# Side-chain changes in a nanobody modelled against an archaeal VapC ribonuclease

The site on this archaeal VapC ribonuclease poses a mixed chemical problem. Small and hydrophobic side chains lie among charged ones, on helices and the loops between them. A binder has to cover the nonpolar surface while finding partners for any polar groups it buries. All structures and binding effects described here were predicted by models, and none should be taken as an experimental result.

Target sequence: MRVFLDSNVLLKYLAGMEEARSVVERVERGEWTGYINDVVVSEVVYGYLRLALAAPRHRIRSLVASRREEVGRLLMHDVYPLLSRLQLLPTCVGPEPVIRLAMKYGLLPNDAIIAATCRRHGIGVIATFDDDFRRVPWLKVVP

Starting nanobody: EVQLVESGGGVVQPGGSLRLSCVASRIDVSYRTIAWYRQTPGNQRDWLATIYIIGGTYYADSVKGRFTVSRDNAKNTVYLQMNSLRPEDTALYYCRDPRTQYWGQGTLVTVSS

Backbone model:
């Protein structure tokens, strides 16, 4: 089954949450083919740094710079192996589809780009814990 | 090969405190993300808290503000400090590297008057 993986699934998996672990394990054993785009890559990397550094948004820039060796080790050990097992879809969807989906379904920009990516690549299933995607009738939300 | 051993469980009254220990062998906890879980009979294990390699912590809403995870690298141990305990905190408690399939025996916490 072809499934787009939203950032919150991957972040919860990295934290050790069992519900998210079961989603990622289906990809690892070949039951699902997991897809992401560059929005998800960005959100996972940034969100993971916020969790691991236990830092508010306004401090992340300085901490990344001053602790770059630790940040590099963290990302290469914890984040890269997960992302490298997923299929990266091109995020070239254009501004008009993004704005139309955001308006039509009440989605914030990153979610609208995710929905547009799913539509462009014929992916009808999204793994997410975000209820906002339930407003998109052509996307099945799992779990 | 990777082995984490839970200890420190016991019987405590509501409002009380306990500190659980997660002692590692054959690995260095300073290079591992470690998470705490609990399980009641007939239910799945619930995630509680995670401590990341560089010290950040993340908590389930049900325990945030009452539970604190910490690490002592000299003792190769991760701790879960549990305060303001409630009867619903009664469970078997586990620690694990969430990237592995290993589960220890757990340590039982009973909160009763």
């Amino acid at each position: 089954m072809r499934v787009f993986l939203d950032s919150n699934v991957l972040l919860k998996y990295l934290a050790g949450m069992e519900e998210a672990r079961s989603v990622v394990e289906r990809v690892e054993r070949g039951e699902w083919t997991g897809y992401i785009n560059d929005v998800v890559v960005s959100e996972v990397v940034y969100g993971y740094l916020r969790l691991a550094l236990a830092a508010p948004r306004h401090r992340i820039r300085s901490l990344v710079a001053s602790r770059r060796e630790e940040v590099g080790r963290l990302l290469m050990h914890d984040v890269y192996p997960l992302l490298s097992r997923l299929q990266l879809l091109p995020t070239c969807v254009g501004p008009e589809p993004v704005i139309r989906l955001a308006m039509k379904y009440g989605l914030l920009p990153n979610d609208a780009i995710i929905a547009a990516t799913c539509r462009r690549h014929g992916i009808g299933v999204i793994a997410t814990f975000d209820d906002d995607f339930r407003r998109v009738p052509w996307l099945k939300v799992v779990p | 090969e990777v082995q984490l051993v839970e200890s420190g469980g016991g019987v405590v009254q509501p409002g009380g405190s306990l500190r659980l220990s997660c002692v590692a062998s054959r690995i260095d906890v300073s290079y591992r993300t470690i998470a705490w879980y609990r399980q009641t009979p007939g239910n799945q294990r619930d995630w509680l808290a995670t401590i990341y390699i560089i010290g950040g912590t993340y908590y389930a809403d049900s325990v945030k503000g009452r539970f604190t995870v910490s690490r002592d690298n000299a003792k190769n141990t991760v701790y879960l400090q549990m305060n303001s305990l409630r009867p619903e905190d009664t469970a078997l408690y586990y620690c694990r590297d969430p990237r592995t399939q290993y589960w220890g025996q757990g340590t039982l916490v009973t909160v009763s008057s």

Residues are numbered sequentially along each chain, without an antibody numbering scheme. Every change was made in the nanobody and compared with the working design, the best predicted binder up to that point.

## Trial 1

T50R, Y52F and T100N together were predicted to be harmful, and the starting sequence remained the working design. In the binder's CDR2, Thr50 had hydrogen-bonded to the backbone of target Ala15, while Tyr52 lay against target Tyr48, Leu51 and Ala52. The backbone of CDR3 Thr100 had bonded to target Arg21. The variant could not be placed reliably, but a long, charged arginine may have been hard to fit beside Ala15.

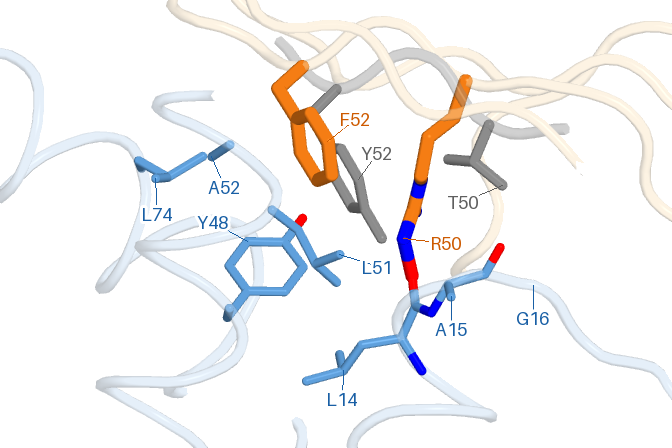
Y52F and T50R near target Ala15, Tyr48, Leu51 and Ala52, with old side chains gray, new ones orange and target residues blue. Here and below, any dashes link polar atoms that lie close in one sampled model; some don't hold up in repeat predictions, and the text doesn't count them.

## Trial 2

The combination of T33P, I53V and P98L scored below the working design and was dropped. Binder Thr33, in CDR1, had only grazed the target, and Ile53 had rested on target Asp78. CDR3 Pro98 had covered target Gly16, its backbone bonding to target Arg21. With no dependable model of the complex, the loss could not be traced to one change.

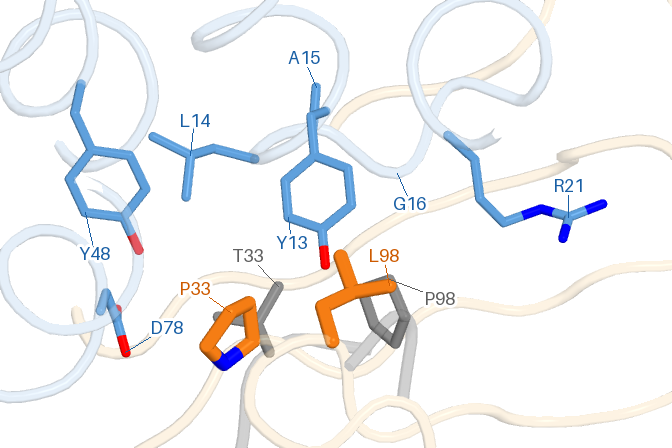
P98L and T33P with target Ala15, Gly16, Arg21 and Asp78.

## Trial 3

The calculation strongly disfavored Y52V, G56W and R99K, which were discarded. Valine removed the ring that had met target Tyr48, Leu51 and Ala52. Tryptophan added bulk where binder Gly56 had formed a backbone hydrogen bond with target Ala52. Lysine kept the charge of binder Arg99, the salt-bridge partner of target Asp78. No pose was trustworthy, though a poorer CDR2 fit was a plausible cause.

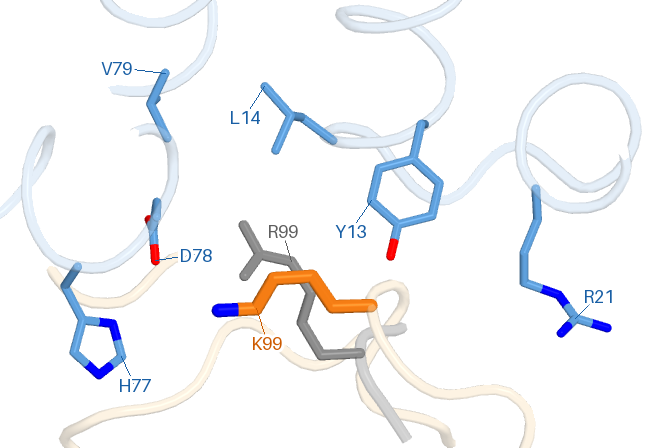
R99K near target Arg21, His77 and Asp78.

## Trial 4

T50W, G55M and P98H gave a far poorer predicted binder and were not kept. All three enlarged binder residues lying near target Ala15, Ala52 and Gly16, respectively, and tryptophan removed the hydroxyl of Thr50. Crowding seemed possible, but the binding mode was too uncertain to confirm it.

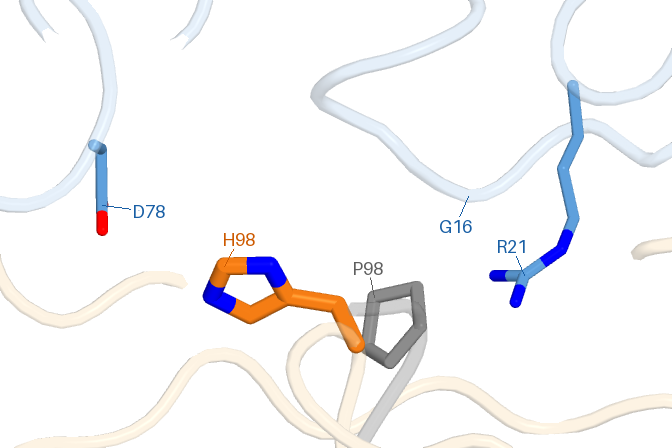
P98H, laid onto the earlier design's pose, with target Gly16, Arg21 and Asp78.

## Trial 5

For G55Y with Q101H, the predicted effect was strongly negative, and the working design stood. Binder Gly55 had only brushed target Ala52, as binder Gln101 had target Arg21 and Glu25. These faint contacts did not explain the result, and the variant had no settled pose. Glycine may have allowed a CDR2 turn that larger residues would strain.

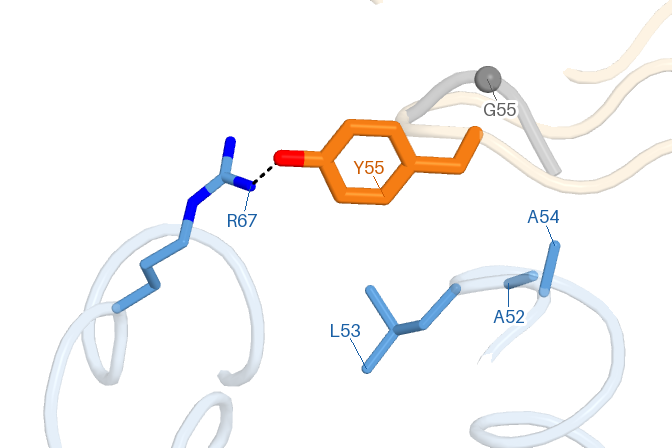
G55Y beside target Ala52, Leu53, Ala54 and Arg67.

## Trial 6

Y52F, I54L and P98L scored far above the starting sequence, and this variant became the working design. Binder Phe52 kept the tyrosine's contacts with target Tyr48, Leu51 and Ala52 and added Ala15. Binder Leu98 also reached Ala15 while still covering target Gly16. Binder Leu54 retained only target Leu53, giving up Ala52, Glu70 and Leu74.

The salt bridge from binder Arg96 to target Glu18 disappeared, as did the backbone bonds from binder positions 98 and 100 to target Arg21. Nonpolar burial around Ala15 may have outweighed these losses. Y52F and P98L had each appeared in a disfavored set, so their value could not be judged apart from the accompanying changes.

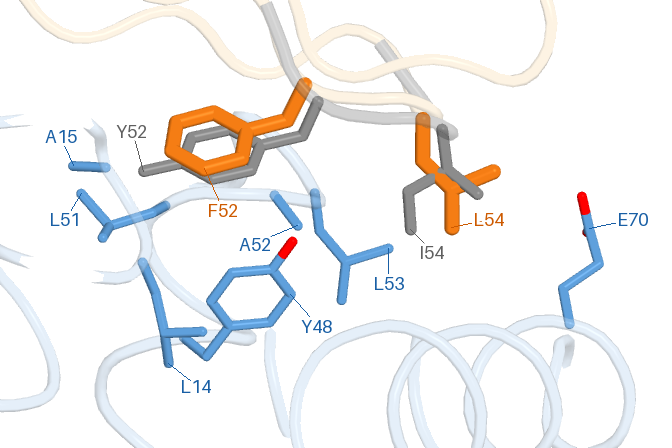
I54L and Y52F against target Ala15, Tyr48, Leu51, Ala52, Leu53 and Glu70.

## Trial 7

L54Q, L98V and Q101Y were predicted to be harmless but no improvement, and were not adopted. Binder Gln54 kept target Leu53, added Leu74 and hydrogen-bonded to Glu70. Binder Tyr101 exchanged a bond to target Arg21 for packing on Arg21 and Glu25 and a bond to Glu28. Binder Val98 lost target Ala15, while the Glu18 salt bridge and the backbone bonds to Arg21 returned. The added polar contacts may have done little more than repay the cost of displacing water.

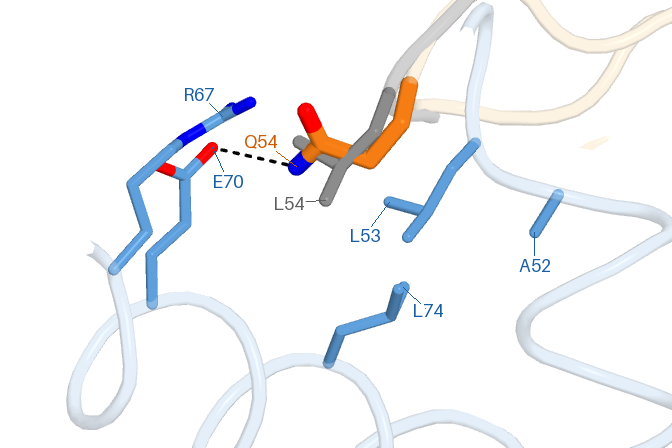
L54Q among target Leu53, Arg67, Glu70 and Leu74.

## Trial 8

Y58D, R96Q and R99F were predicted to be very harmful and were set aside. Aspartate put a charge where binder Tyr58 had covered the hydrophobic target residues Met17 and Leu51. Phenylalanine could not preserve the salt bridge from binder Arg99 to target Asp78. Removing binder Arg96 might have eased repulsion from target Arg21, but no credible complex emerged to show this.

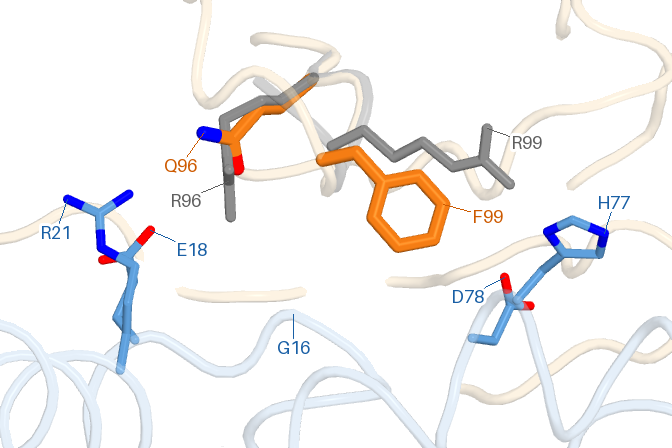
R99F and R96Q, superimposed on the earlier design's pose, near target Glu18, Arg21, His77 and Asp78.

## Trial 9

With T33V and L54I, the variant scored below the working design, which was retained. Binder Val33 stayed at the fringe of the interface, like the threonine. Binder Ile54 kept target Leu53 and regained Glu70. The contacts offered no clear explanation, although isoleucine, branched close to the backbone, may have suited this loop less well than leucine or glutamine.

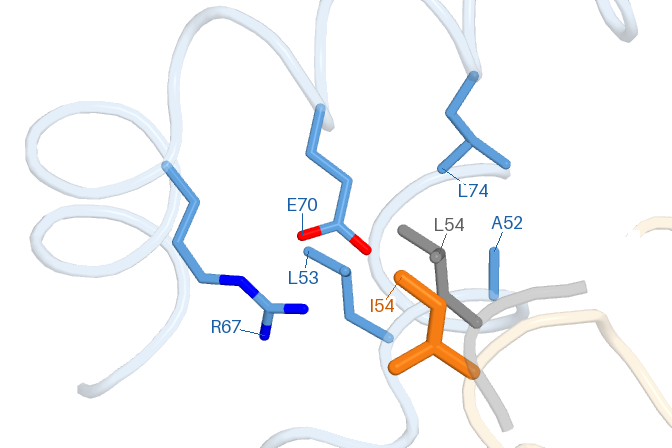
L54I with target Ala52, Leu53, Glu70 and Leu74.

## Trial 10

G55F and Y58H made a much poorer predicted binder, so neither was carried forward. Histidine offered target Met17 and Leu51 a more polar ring than binder Tyr58 had. The variant's placement was unresolved, as in both earlier sets that replaced binder Gly55, consistent with a need for glycine there.

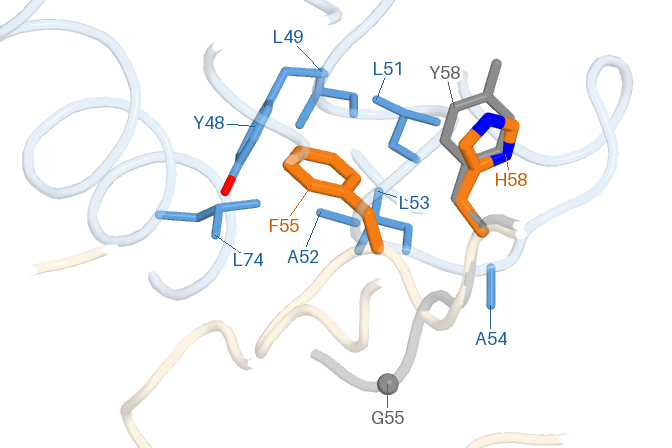
Y58H and G55F, overlaid on the earlier design's pose, near target Leu51, Ala52, Leu53 and Ala54.

## Trial 11

The predicted effect of T33P with Y58L was positive, and both entered the working design. Binder Pro33 sat against target Asp78, which threonine had scarcely reached. Binder Leu58 preserved the contacts with target Met17 and Leu51, suggesting that this patch needed nonpolar cover but no aromatic ring. The salt bridge from binder Arg96 to target Glu18 also reappeared. Proline may have stiffened CDR1, though its contribution was not isolated.

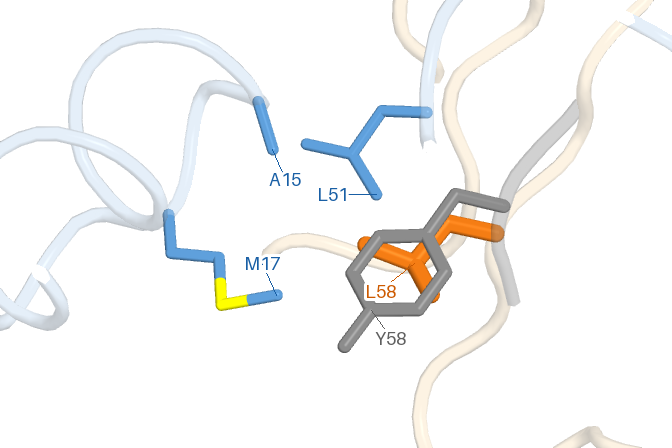
Y58L beside target Ala15, Met17 and Leu51.

## Trial 12

Y31D and I53V were favored by the calculation and were incorporated. Neither tyrosine nor aspartate at binder position 31 made a lasting target contact, and binder Val53 met target Leu74 as isoleucine had. In the framework, Tyr37 gained packing on target Gly16, while the Glu18 salt bridge was lost again. These small shifts left the improvement largely unexplained.

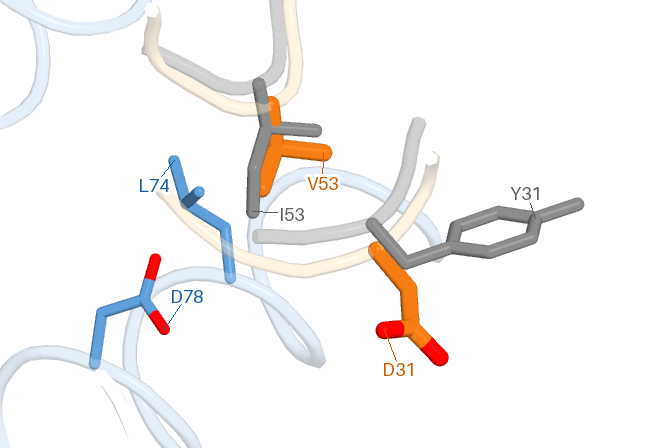
I53V and Y31D with target Leu74 and Asp78.

## Trial 13

F52L, G56N and T57E scored far below the working design and were rejected. Binder Leu52 held target Leu51 and Ala52 but lost Ala15 and Tyr48. Binder Asn56 traded glycine's backbone bond with target Ala52 for a bond to the Leu51 backbone and contact with Ala54. Binder Glu57 found no stable partner.

The binder also lost hydrogen bonds from Trp47 to target Ala15 and from Leu54 to target Ala52, along with contact between Leu58 and target Met17. The spread of these losses suggested that CDR2 had become less well seated.

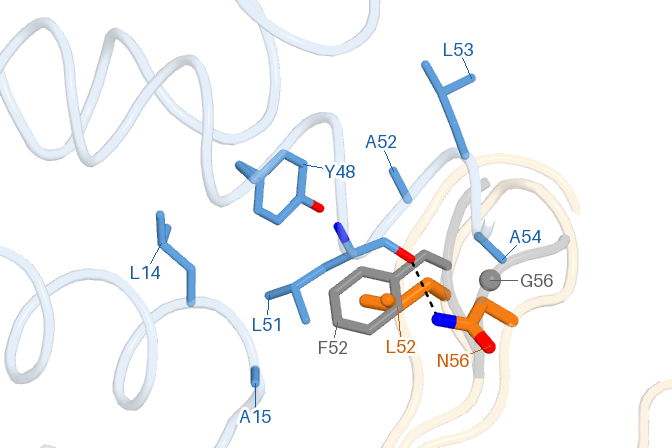
F52L and G56N near target Ala15, Tyr48, Leu51, Ala52 and Ala54.

## Trial 14

P33K, F52L and L58Y were strongly disfavored by the calculation, leaving the working design unchanged. Lysine replaced the binder proline beside target Asp78, and tyrosine returned to the position facing target Met17 and Leu51. The model gave no firm orientation, but leucine may again have been too small to span target Ala15 and Tyr48.

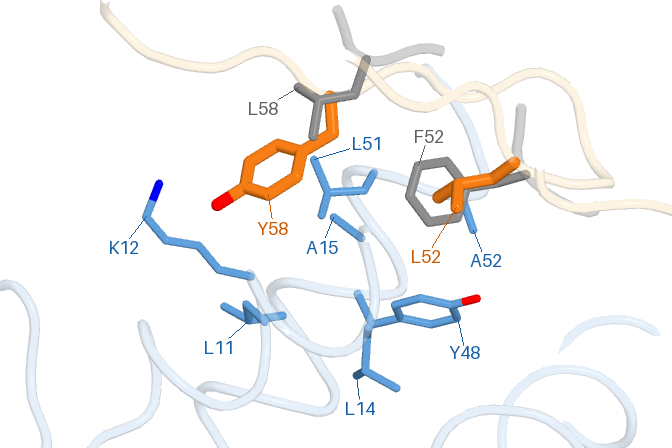
F52L and L58Y with target Leu14, Ala15, Tyr48, Leu51 and Ala52.

## Trial 15

Together, F52Y, R96D and R99Y had a large negative predicted effect and were not retained. Binder Tyr52 lacked the contact with target Ala15, as it had at the start, perhaps because its hydroxyl displaced the ring. Binder Asp96 removed a like charge near target Arg21 but gained no steady contact. Binder Tyr99 kept arginine's packing on target His77 and hydrogen-bonded to Asp78. Binder Leu54 gained target Leu74, while binder Leu58 lost target Met17. Both the altered packing and the loss of positive charge could have contributed.

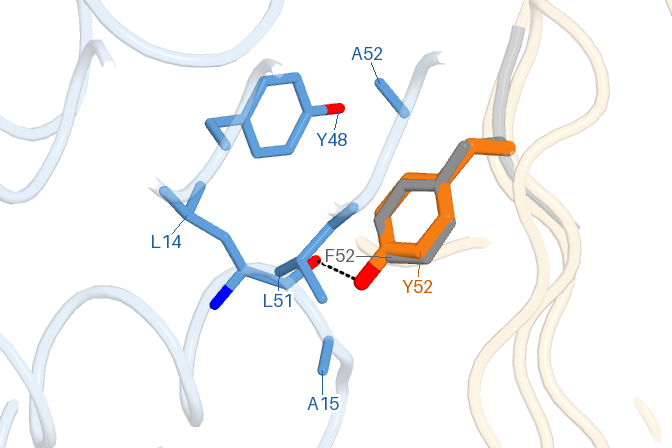
F52Y facing target Leu14, Ala15, Tyr48, Leu51 and Ala52.

## Final design

The best design came from trial 12 and carried Y31D, T33P, Y52F, I53V, I54L, Y58L and P98L. It was a far better predicted binder than the starting sequence, and its interface was modelled with confidence.

Final sequence: EVQLVESGGGVVQPGGSLRLSCVASRIDVSDRPIAWYRQTPGNQRDWLATIFVLGGTLYADSVKGRFTVSRDNAKNTVYLQMNSLRPEDTALYYCRDLRTQYWGQGTLVTVSS

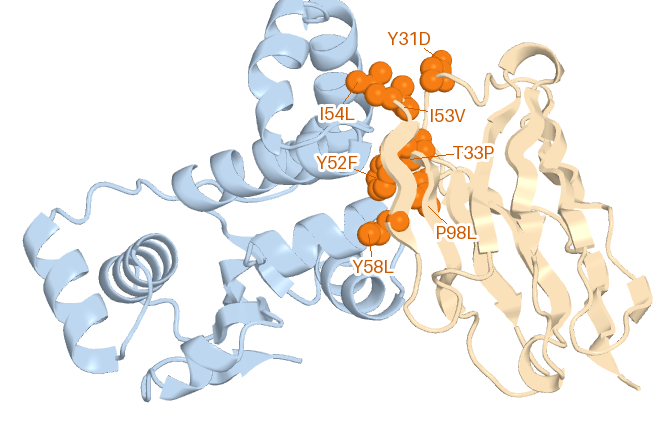
The final complex, with the target pale blue, the binder pale orange and side chains that differ from the start as orange spheres.

## What the predictions favor at this site

The predictions favored nonpolar cover for the target's hydrophobic surface. Binder Phe52 spanned target Ala15, Tyr48, Leu51 and Ala52. Binder Leu98 covered target Ala15 and Gly16, and binder Leu58 covered target Met17 and Leu51. At the edges, binder Pro33, Val53 and Leu54 met target Asp78, Leu74 and Leu53, respectively.

Hydrogen bonds to the target backbone appeared to anchor this packing. Binder Tyr37 bonded to Gly16, binder Trp47 and Thr50 to Ala15, and the backbones of binder Leu54 and Gly56 to Ala52. Additional polar contacts brought no evident predicted gain, and the final model had no salt bridge.

Disfavored sets included bulky residues at binder positions 50, 55 and 56, smaller aliphatic residues at 52, and aspartate or histidine at 58. Every set that replaced binder Arg99 was also disfavored. Because changes were always made in groups, these preferences are inferences about individual positions and remain to be tested experimentally.